# Recognition of a lipocalin-like domain by a helical minibinder

The target was a lipocalin-like domain-containing protein from a Flavobacteriales bacterium.

Target sequence: MRYFTFIFLFTTLPFLLLSQNDSTAFDDCEIKKNGIYYAEFDKETNIYIRFHNGDTAVTTSSTNNIRKASKFVHEEFGEEMLMGKYFTNQNNCSLRIKAKNDFGHVKMDGFISNGKLALTVMNMNQNTSKNFVFKFHPVSYIN

Starting binder sequence: MKSEEFEKLYNEVVELIKEGGLEKLIDAMRFILMLNGDDIEANIEYLKEFKKKVIERIERRKRR

Here is the predicted structure of the unmutated complex.
């Protein structure tokens, strides 16, 4: 009993300590590409962000729900939405998006945290901004 | 009033977009307007520039 109990307690302590060291794991800074990110602007309107392979991001607002929006928030419709590049820094989980079309230019700055995006969304033409927290919704047909 | 000017201009631009077959642009326009929030003057200025660009886009499509 004494040696067996000691061995179990001893082996569990290193496991718990390894779990506590996850605070340095910026590996959770990955942008998910198999779905769509969304944030509520108001009761009827969401802001959507989709990341494509490479460094392309597409964003717009819509009164459509997530399922409908996931079908048209896509780089092939980027001229009718805001499209551009995104950049991440794995050392501090930072995220920057620059997206535009002929009619508007938006910049987003912030962090990836716990699978969410905490972003300041800025209208570059008017230097106005608002803060949003984007959640991720996976979509089975997006890889 | 500025709010009346905004509403008149907004409705005019929405109708122009619909006539031009560019309906998805309404969502992008609303996104920019929402980011400005209560700044009616910024929104009026944006809509004036937006209208100009929509007219130019519609004219380009007619030439093709």
């Amino acid at each position: 009993m004494r040696y067996f109990t000691f061995i179990f307690l001893f082996t569990t302590l290193p496991f718990l300590l390894l779990s506590q060291n996850d605070s340095t794991a910026f590996d959770d800074c990955e942008i998910k590409k198999n779905g769509i990110y969304y944030a509520e602007f108001d009761k009827e309107t969401n802001i959507y962000i989709r990341f494509h392979n490479g460094d392309t991001a597409v964003t717009t607002s819509s009164t459509n729900n997530i399922r409908k929006a996931s079908k048209f928030v896509h780089e092939e419709f980027g001229e009718e939405m805001l499209m551009g590049k995104y950049f991440t820094n794995q050392n501090n989980c930072s995220l920057r998006i620059k997206a535009k079309n002929d009619f508007g230019h938006v910049k987003m700055d912030g962090f990836i945290s716990n699978g969410k995006l905490a972003l300041t969304v800025m209208n570059m033409n008017q230097n106005t901004s608002k803060n949003f927290v984007f959640k991720f919704h996976p979509v089975s047909y997006i890889n | 009033m500025k709010s009346e000017e905004f509403e008149k201009l907004y409705n005019e631009v929405v109708e122009l977009i619909k006539e031009g077959g560019l309906e998805k642009l309404i969502d992008a326009m609303r996104f920019i307007l929402m980011l400005n929030g209560d700044d009616i003057e910024a929104n009026i200025e944006y809509l004036k520039e937006f209208k100009k660009k929509v007219i130019e886009r519609i004219e380009r499509r007619k030439r093709r």

Every structure and every change in binding described here was predicted by computation, and none was measured.

## The binder's second helix and the target's strands

The first step put valine in place of the binder's Ile32, which lay on the second helix against Gly104 of a target strand. The variant was predicted to bind worse and was set aside. It could not be placed reliably on the target, but valine is one carbon shorter and may have fallen short of the surface around the glycine.

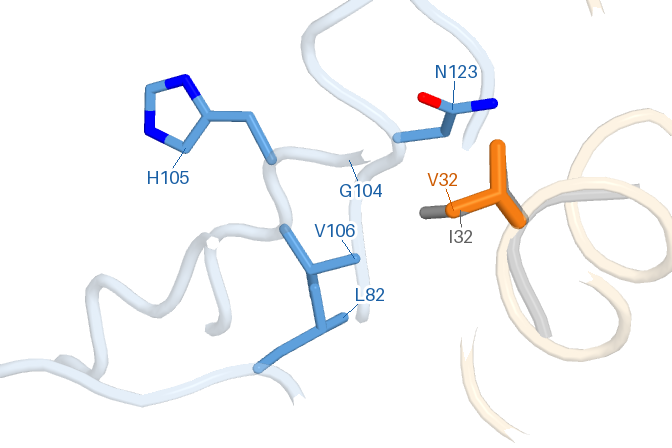
Valine (orange) in place of the binder's Ile32 (gray), with the target's Gly104, Val106 and Asn123 in blue. The close-ups each come from a single predicted structure, whose polar contacts are dashed; the description keeps to bonds found in a majority of the models.

The second step put tyrosine in place of the binder's Asp27, arginine in place of Leu35 and tyrosine in place of Phe50. Asp27 had touched the target's Ser61 and Ser62, Leu35 had met its Val121, Asn123 and Thr128, and Phe50, on the third helix, had rested on its Phe103. The modelled interface deteriorated sharply, leaving no dependable pose. A charge beside the target's nonpolar Val121 was one plausible cost, although the mutations could not be judged separately.

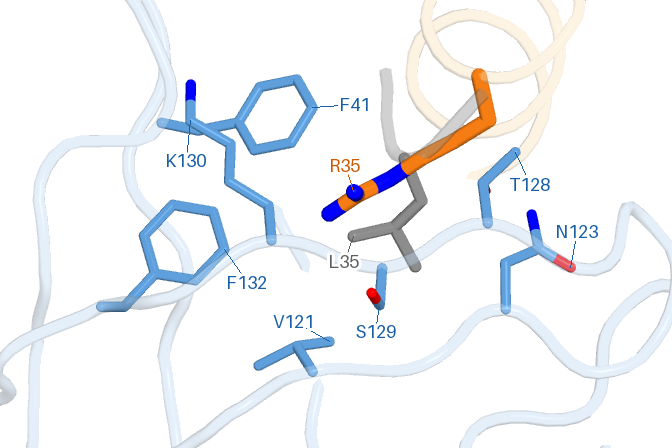
Arginine in place of the binder's Leu35, with the target's Val121, Asn123, Thr128 and Lys130.

Next came glutamate in place of the binder's Ala28, phenylalanine in place of Ile32 and again tyrosine in place of Phe50. Ala28 had only grazed the target's Thr60, Glu80 and Asn101, while the other two lay against its Gly104 and Phe103, respectively. By the model, this variant was less likely to bind, and its position was uncertain. Glutamate may have been repelled by the target's Glu80, or a rigid ring may have fitted poorly at binder position 32.

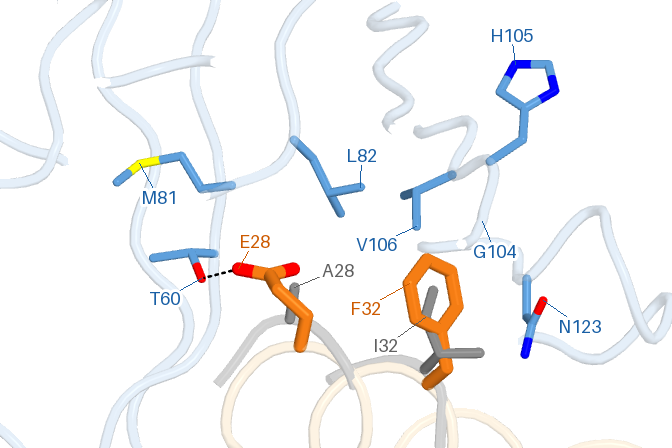
Phenylalanine in place of the binder's Ile32 and glutamate in place of Ala28, with the target's Thr60, Met81 and Gly104.

The fourth step, also made on the starting design, put asparagine in place of the binder's Asp27, methionine in place of Ile32 and isoleucine in place of Met34. The old residues had touched, in turn, the target's Ser61 and Ser62, its Gly104, and its Phe41 and Thr45. The modelled interface improved greatly, and this became the best design so far.

The binder's Met32 reached beyond Gly104 to the target's His105, Val106, Asn123 and Asn125, with a backbone hydrogen bond to Asn123. Asn27 preserved the serine contacts, and Ile34 kept only the target's Phe41. Elsewhere the binder's Ala28, Phe31 and Leu35 gained the target's Met81, Met108 and Phe132, respectively. Long, flexible methionine may have followed the strands better than a branched or aromatic side chain, but the gain belonged to the mutations as a set.

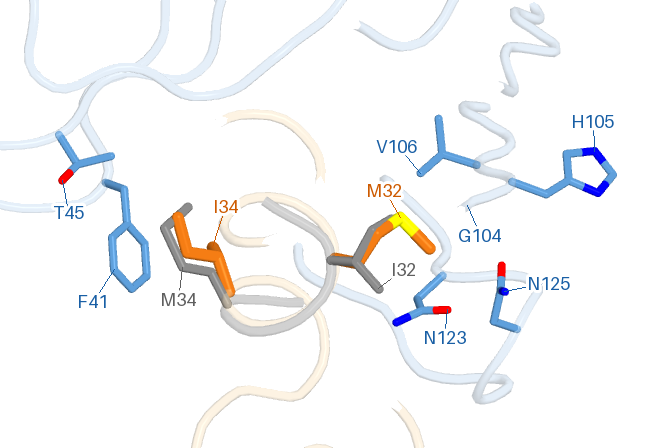
Methionine in place of the binder's Ile32 and isoleucine in place of Met34, with the target's Phe41, Gly104, Val106 and Asn123.

The fifth step put glutamate in place of the binder's Phe31 and lysine in place of Arg57. Phe31 had nestled among the target's Ile47, Thr59, Thr60, Ser61, Leu82, Met108 and Val121. Arg57 had formed a salt bridge with the target's Asp102 and touched its Phe103. Binding was predicted to be far worse, and no convincing complex emerged. The likelier cause was the glutamate, since burying a carboxylate in a largely nonpolar site is costly, whereas lysine preserves arginine's charge.

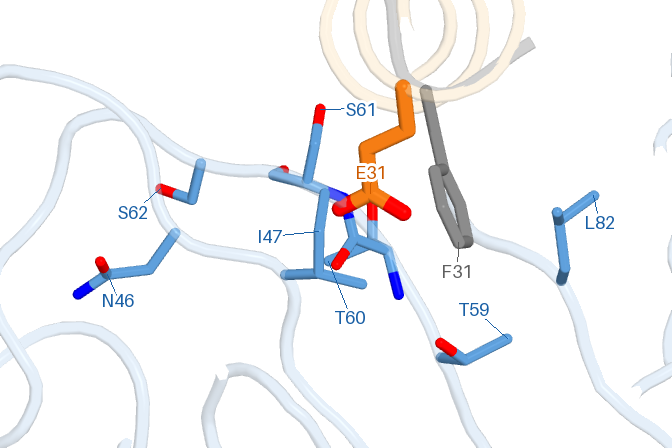
Glutamate in place of the binder's Phe31, laid onto the earlier design's pose, with the target's Ile47, Thr59, Ser61 and Leu82.

## Beside the target's Glu80 and Ser61

The sixth step tried leucine in place of the binder's Lys24, which lay against the target's helical Glu80 and formed a salt bridge with it. The modelled interface deteriorated. Leucine still touched Glu80 but could not pair with its charge. The binder's Ala28 also lost the target's Met81, and its Tyr46 lost Asn125 and Gln126. In this setting, the leucine apparently found nothing to make up for the salt bridge.

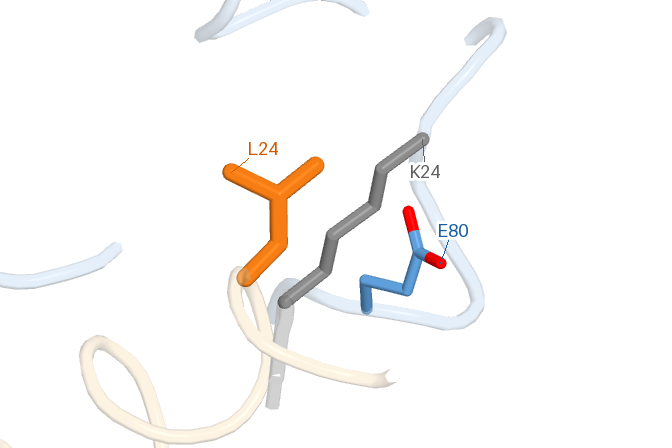
Leucine in place of the binder's Lys24, with the target's Glu80.

The seventh step combined glutamine in place of that same Lys24 with leucine in place of the binder's Asn27, the neighbor of the target's Ser61 and Ser62. The pair was predicted to bind worse. Gln24 touched the target's Glu80 without a salt bridge, while Leu27 kept the backbone hydrogen bond to Ser61 but shifted its packing toward Phe72. The binder's Ala28 again lost the target's Met81. Either the missing charge or a greasy side chain beside the serines could have been responsible.

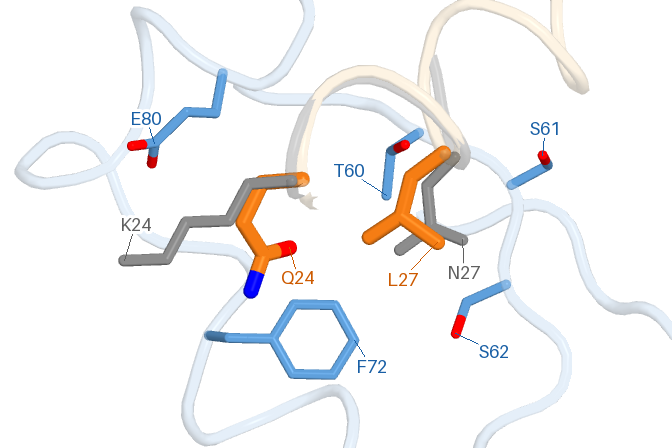
Leucine in place of the binder's Asn27 and glutamine in place of Lys24, with the target's Ser61, Ser62, Phe72 and Glu80.

## From the target's Thr60 to its Gln126 loop

The eighth step put histidine in place of the binder's Leu35 and isoleucine in place of Lys53. Leu35 had contacted the target's Val121, Asn123, Thr128 and Phe132. Lys53 had hydrogen-bonded to the backbone of the target's Asp102 and leaned on its Phe103. The result was much less likely to bind, by the model, and had no trustworthy pose. A polar ring may have suited leucine's site poorly, and isoleucine's side chain cannot donate the hydrogen bond that lysine did.

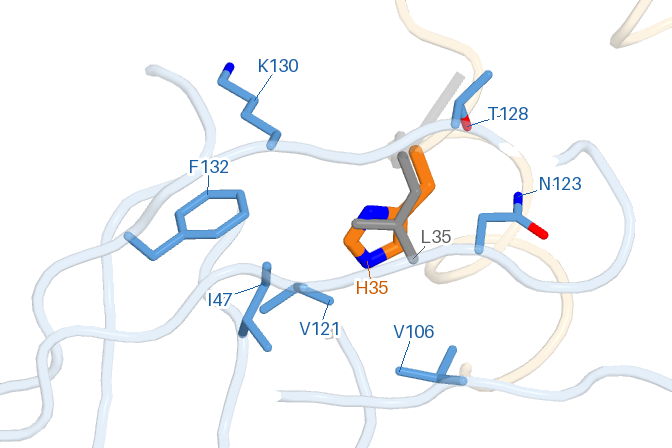
Histidine in place of the binder's Leu35, with the target's Val121, Asn123, Thr128 and Phe132.

The ninth step put leucine in place of the binder's Ala42, a third-helix residue with a backbone hydrogen bond to the target's Gln126. The variant was predicted to bind better and became the best design so far. Leucine kept that bond and added side-chain contact with Gln126, which now also hydrogen-bonded to the binder's Asn36. The binder's Lys24 gained the target's Phe77, although its Tyr46 lost Asn125. The larger side chain probably helped hold the loop's glutamine in a useful position.

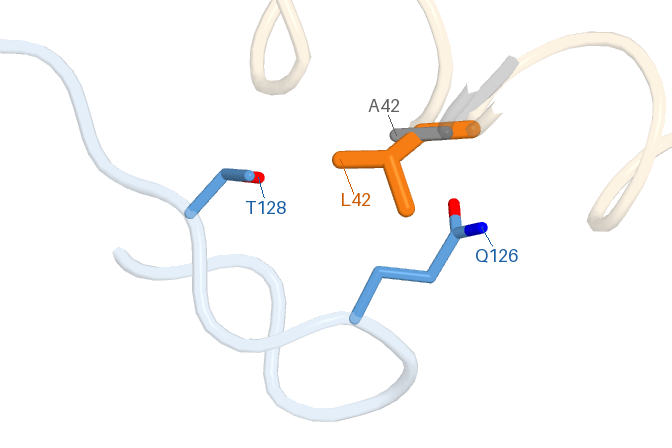
Leucine in place of the binder's Ala42, with the target's Gln126 and Thr128.

The tenth step put lysine in place of the binder's Asn36 and alanine in place of Tyr46. Asn36 had hydrogen-bonded to the target's Asn123, Gln126 and Thr128, while Tyr46 had bonded to the backbone of its Phe103 and touched Gln126. The modelled interface deteriorated severely, and the binder's placement became unreliable. Both mutations plausibly cost hydrogen bonds: lysine cannot both donate and accept as an amide does, and alanine has neither tyrosine's reach nor its hydroxyl.

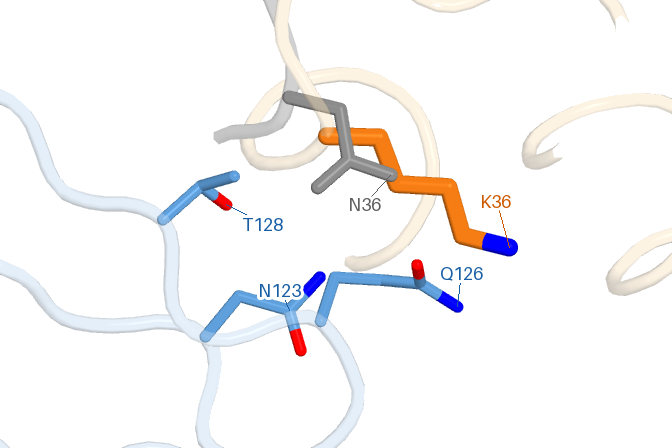
Lysine in place of the binder's Asn36, with the target's Asn123, Gln126 and Thr128.

The eleventh step brought isoleucine in place of the binder's Leu22, which just brushed the target's Glu80, and arginine in place of Ala28, which had a backbone hydrogen bond to its Thr60. Predicted binding was much worse. With no credible pose, the cause could only be guessed, but a helix lying so close to a target strand may have left no room for arginine.

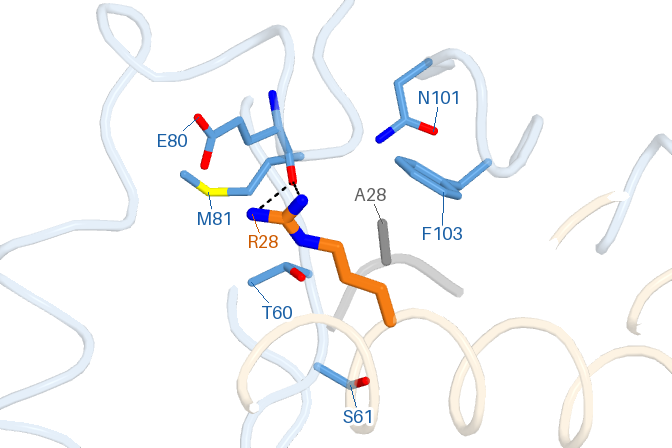
Arginine in place of the binder's Ala28, with the target's Thr60, Glu80, Met81 and Asn101.

The twelfth step tested glutamine in place of the binder's Asn36, the hydrogen-bond partner of the target's Asn123, Gln126 and Thr128. This variant was far less likely to bind, by the model. Of those partners, glutamine kept only Gln126. The binder also lost the backbone bond from Leu42 to the target's Gln126 and the salt bridge from Lys24 to its Glu80. Since the amide was unchanged, one extra methylene seemed enough to put the network out of register.

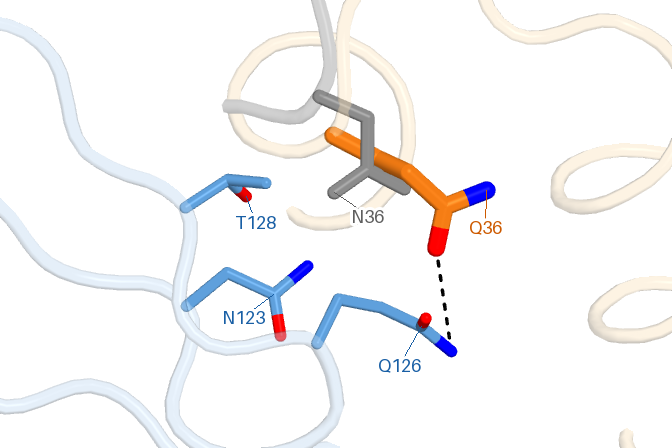
Glutamine in place of the binder's Asn36, with the target's Asn123, Gln126 and Thr128.

The thirteenth step put phenylalanine in place of the binder's Leu42 and tryptophan in place of Phe50, residues that lay against the target's Gln126 and Phe103, respectively. The modelled interface deteriorated markedly. Both rings still touched those partners, but the backbone bond to Gln126 was gone. The binder's Met32 lost its bond to the target's Asn123 and its contact with Asn125, and Lys24 lost its salt bridge. Despite new contacts with the target's Glu80 and Lys130, the added bulk appeared to have shifted the binder.

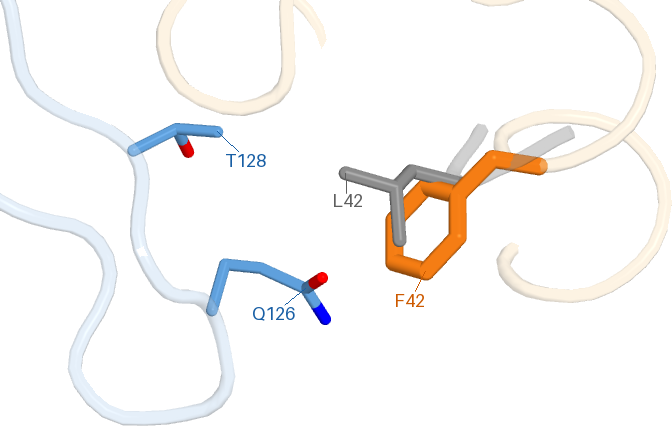
Phenylalanine in place of the binder's Leu42, with the target's Gln126 and Thr128.

## Around the target's Glu80 and Phe103

The fourteenth step put leucine in place of the binder's Lys24 and lysine in place of Arg57, this time with Leu42 present. Lys24 had touched the target's Phe77 and paired with its Glu80, while Arg57 had paired with its Asp102 and touched Phe103. The model found this variant more likely to bind, and it became the best design so far.

The binder's Leu24 lay against the target's Phe72, Phe77 and Glu80, with a backbone hydrogen bond to Glu80, and Leu22 settled against Glu80 too. Lys57 kept arginine's contacts and added a salt bridge to the target's Glu79. Leucine alone had been unfavorable in the sixth step, where it did not reach the phenylalanines. Its value therefore seemed to depend on context, supplied by the binder's Leu42, Lys57 or both.

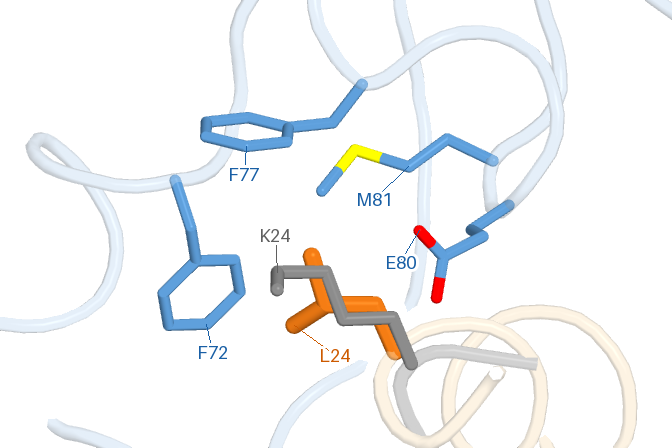
Leucine in place of the binder's Lys24, with the target's Phe72, Phe77, Glu80 and Met81.

The fifteenth step put isoleucine in place of the binder's Leu25, which touched the target's Glu80 and Phe103. The isomer was predicted to bind worse. It kept both contacts, but the binder's Leu22 lost the target's Glu80, Leu24 lost its backbone bond to that residue, and Ala28 lost Met81. Branching nearer the backbone may have nudged this end of the helix out of position.

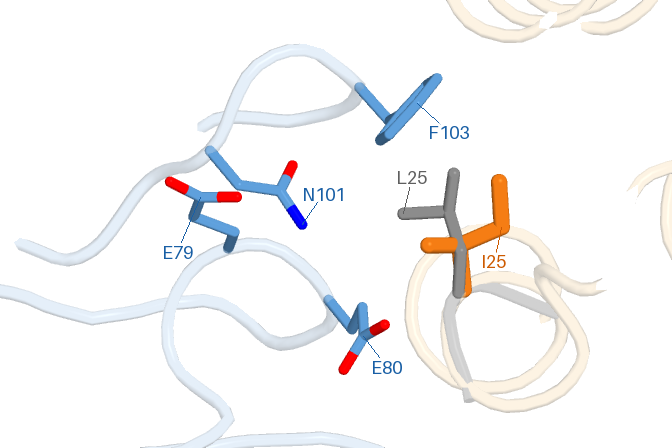
Isoleucine in place of the binder's Leu25, with the target's Glu79, Glu80, Asn101 and Phe103.

The sixteenth step put glutamate in place of that same Leu25 and isoleucine in place of the binder's Leu35, which met the target's Val121, Asn123 and Thr128. The modelled interface deteriorated substantially. Glu25 kept the target's Phe103 but lost Glu80, perhaps through charge repulsion, and the binder's Leu22 and Leu24 lost contacts nearby. Ile35 touched more of the target, including Met122 and Ser129, but lacked the backbone bond to Thr128. Neither mutation could be blamed alone.

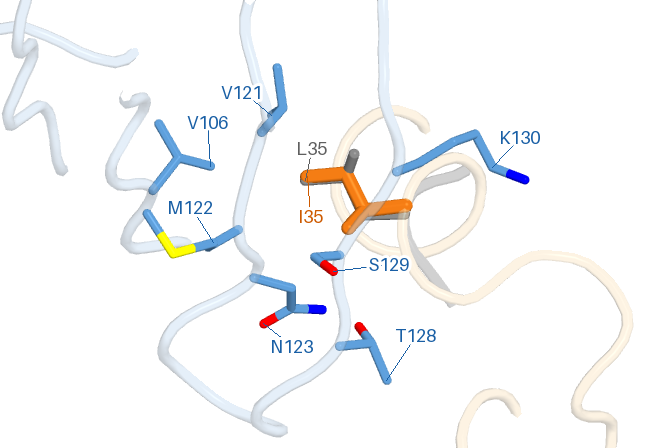
Isoleucine in place of the binder's Leu35, with the target's Val121, Met122, Asn123, Thr128 and Ser129.

## The whole interface

The best design overall came from the fourteenth step and carried Leu24, Asn27, Met32, Ile34, Leu42 and Lys57. It was predicted to bind far better than the starting design, with a confidently modelled interface.

Final binder sequence: MKSEEFEKLYNEVVELIKEGGLELLINAMRFMLILNGDDIELNIEYLKEFKKKVIEKIERRKRR

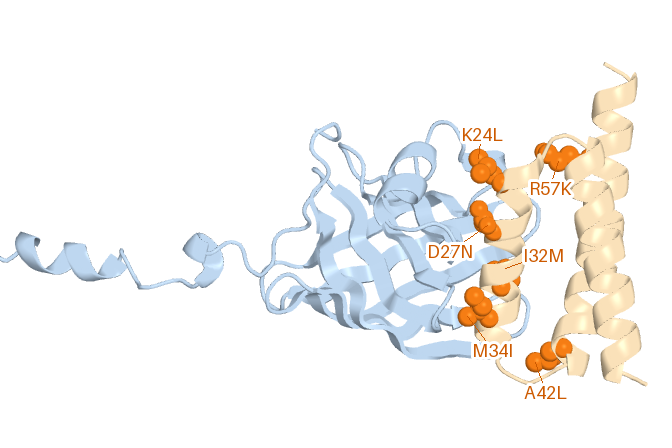
The final complex, with the target in pale blue, the binder in pale orange and the side chains that differ from the start as orange spheres.

The predictions favored a nonpolar face on the binder's second helix: phenylalanine at 31 among the target's Ile47, Leu82 and Met108, methionine at 32 along its Gly104 and Val106, and leucine at 35 against its Val121. Beside these, they favored small alanine at 28, leucine at 25 and, most specifically, asparagine at 36 for the target's Asn123, Gln126 and Thr128. Asparagine at 27 and isoleucine at 34 were supported only together with the methionine.

On the third helix, the predictions favored leucine at 42 against the target's Gln126, and retained Tyr46, Phe50, Lys53 and Val54 around its Phe103 loop. A positive charge at 57 suited the target's acidic Glu79 and Asp102. Leucine at binder position 24 was favored only in company with Leu42 and Lys57, where it reached the target's Phe72 and Phe77.

Variants that put charge into the nonpolar face, enlarged the binder's Ala28, or set bulkier rings at 42 and 50 were all predicted to bind worse, though each carried more than one mutation. The clearest things to avoid, by the model, were small changes of shape at closely fitted binder positions: valine at 32, isoleucine at 25 and, above all, glutamine at 36.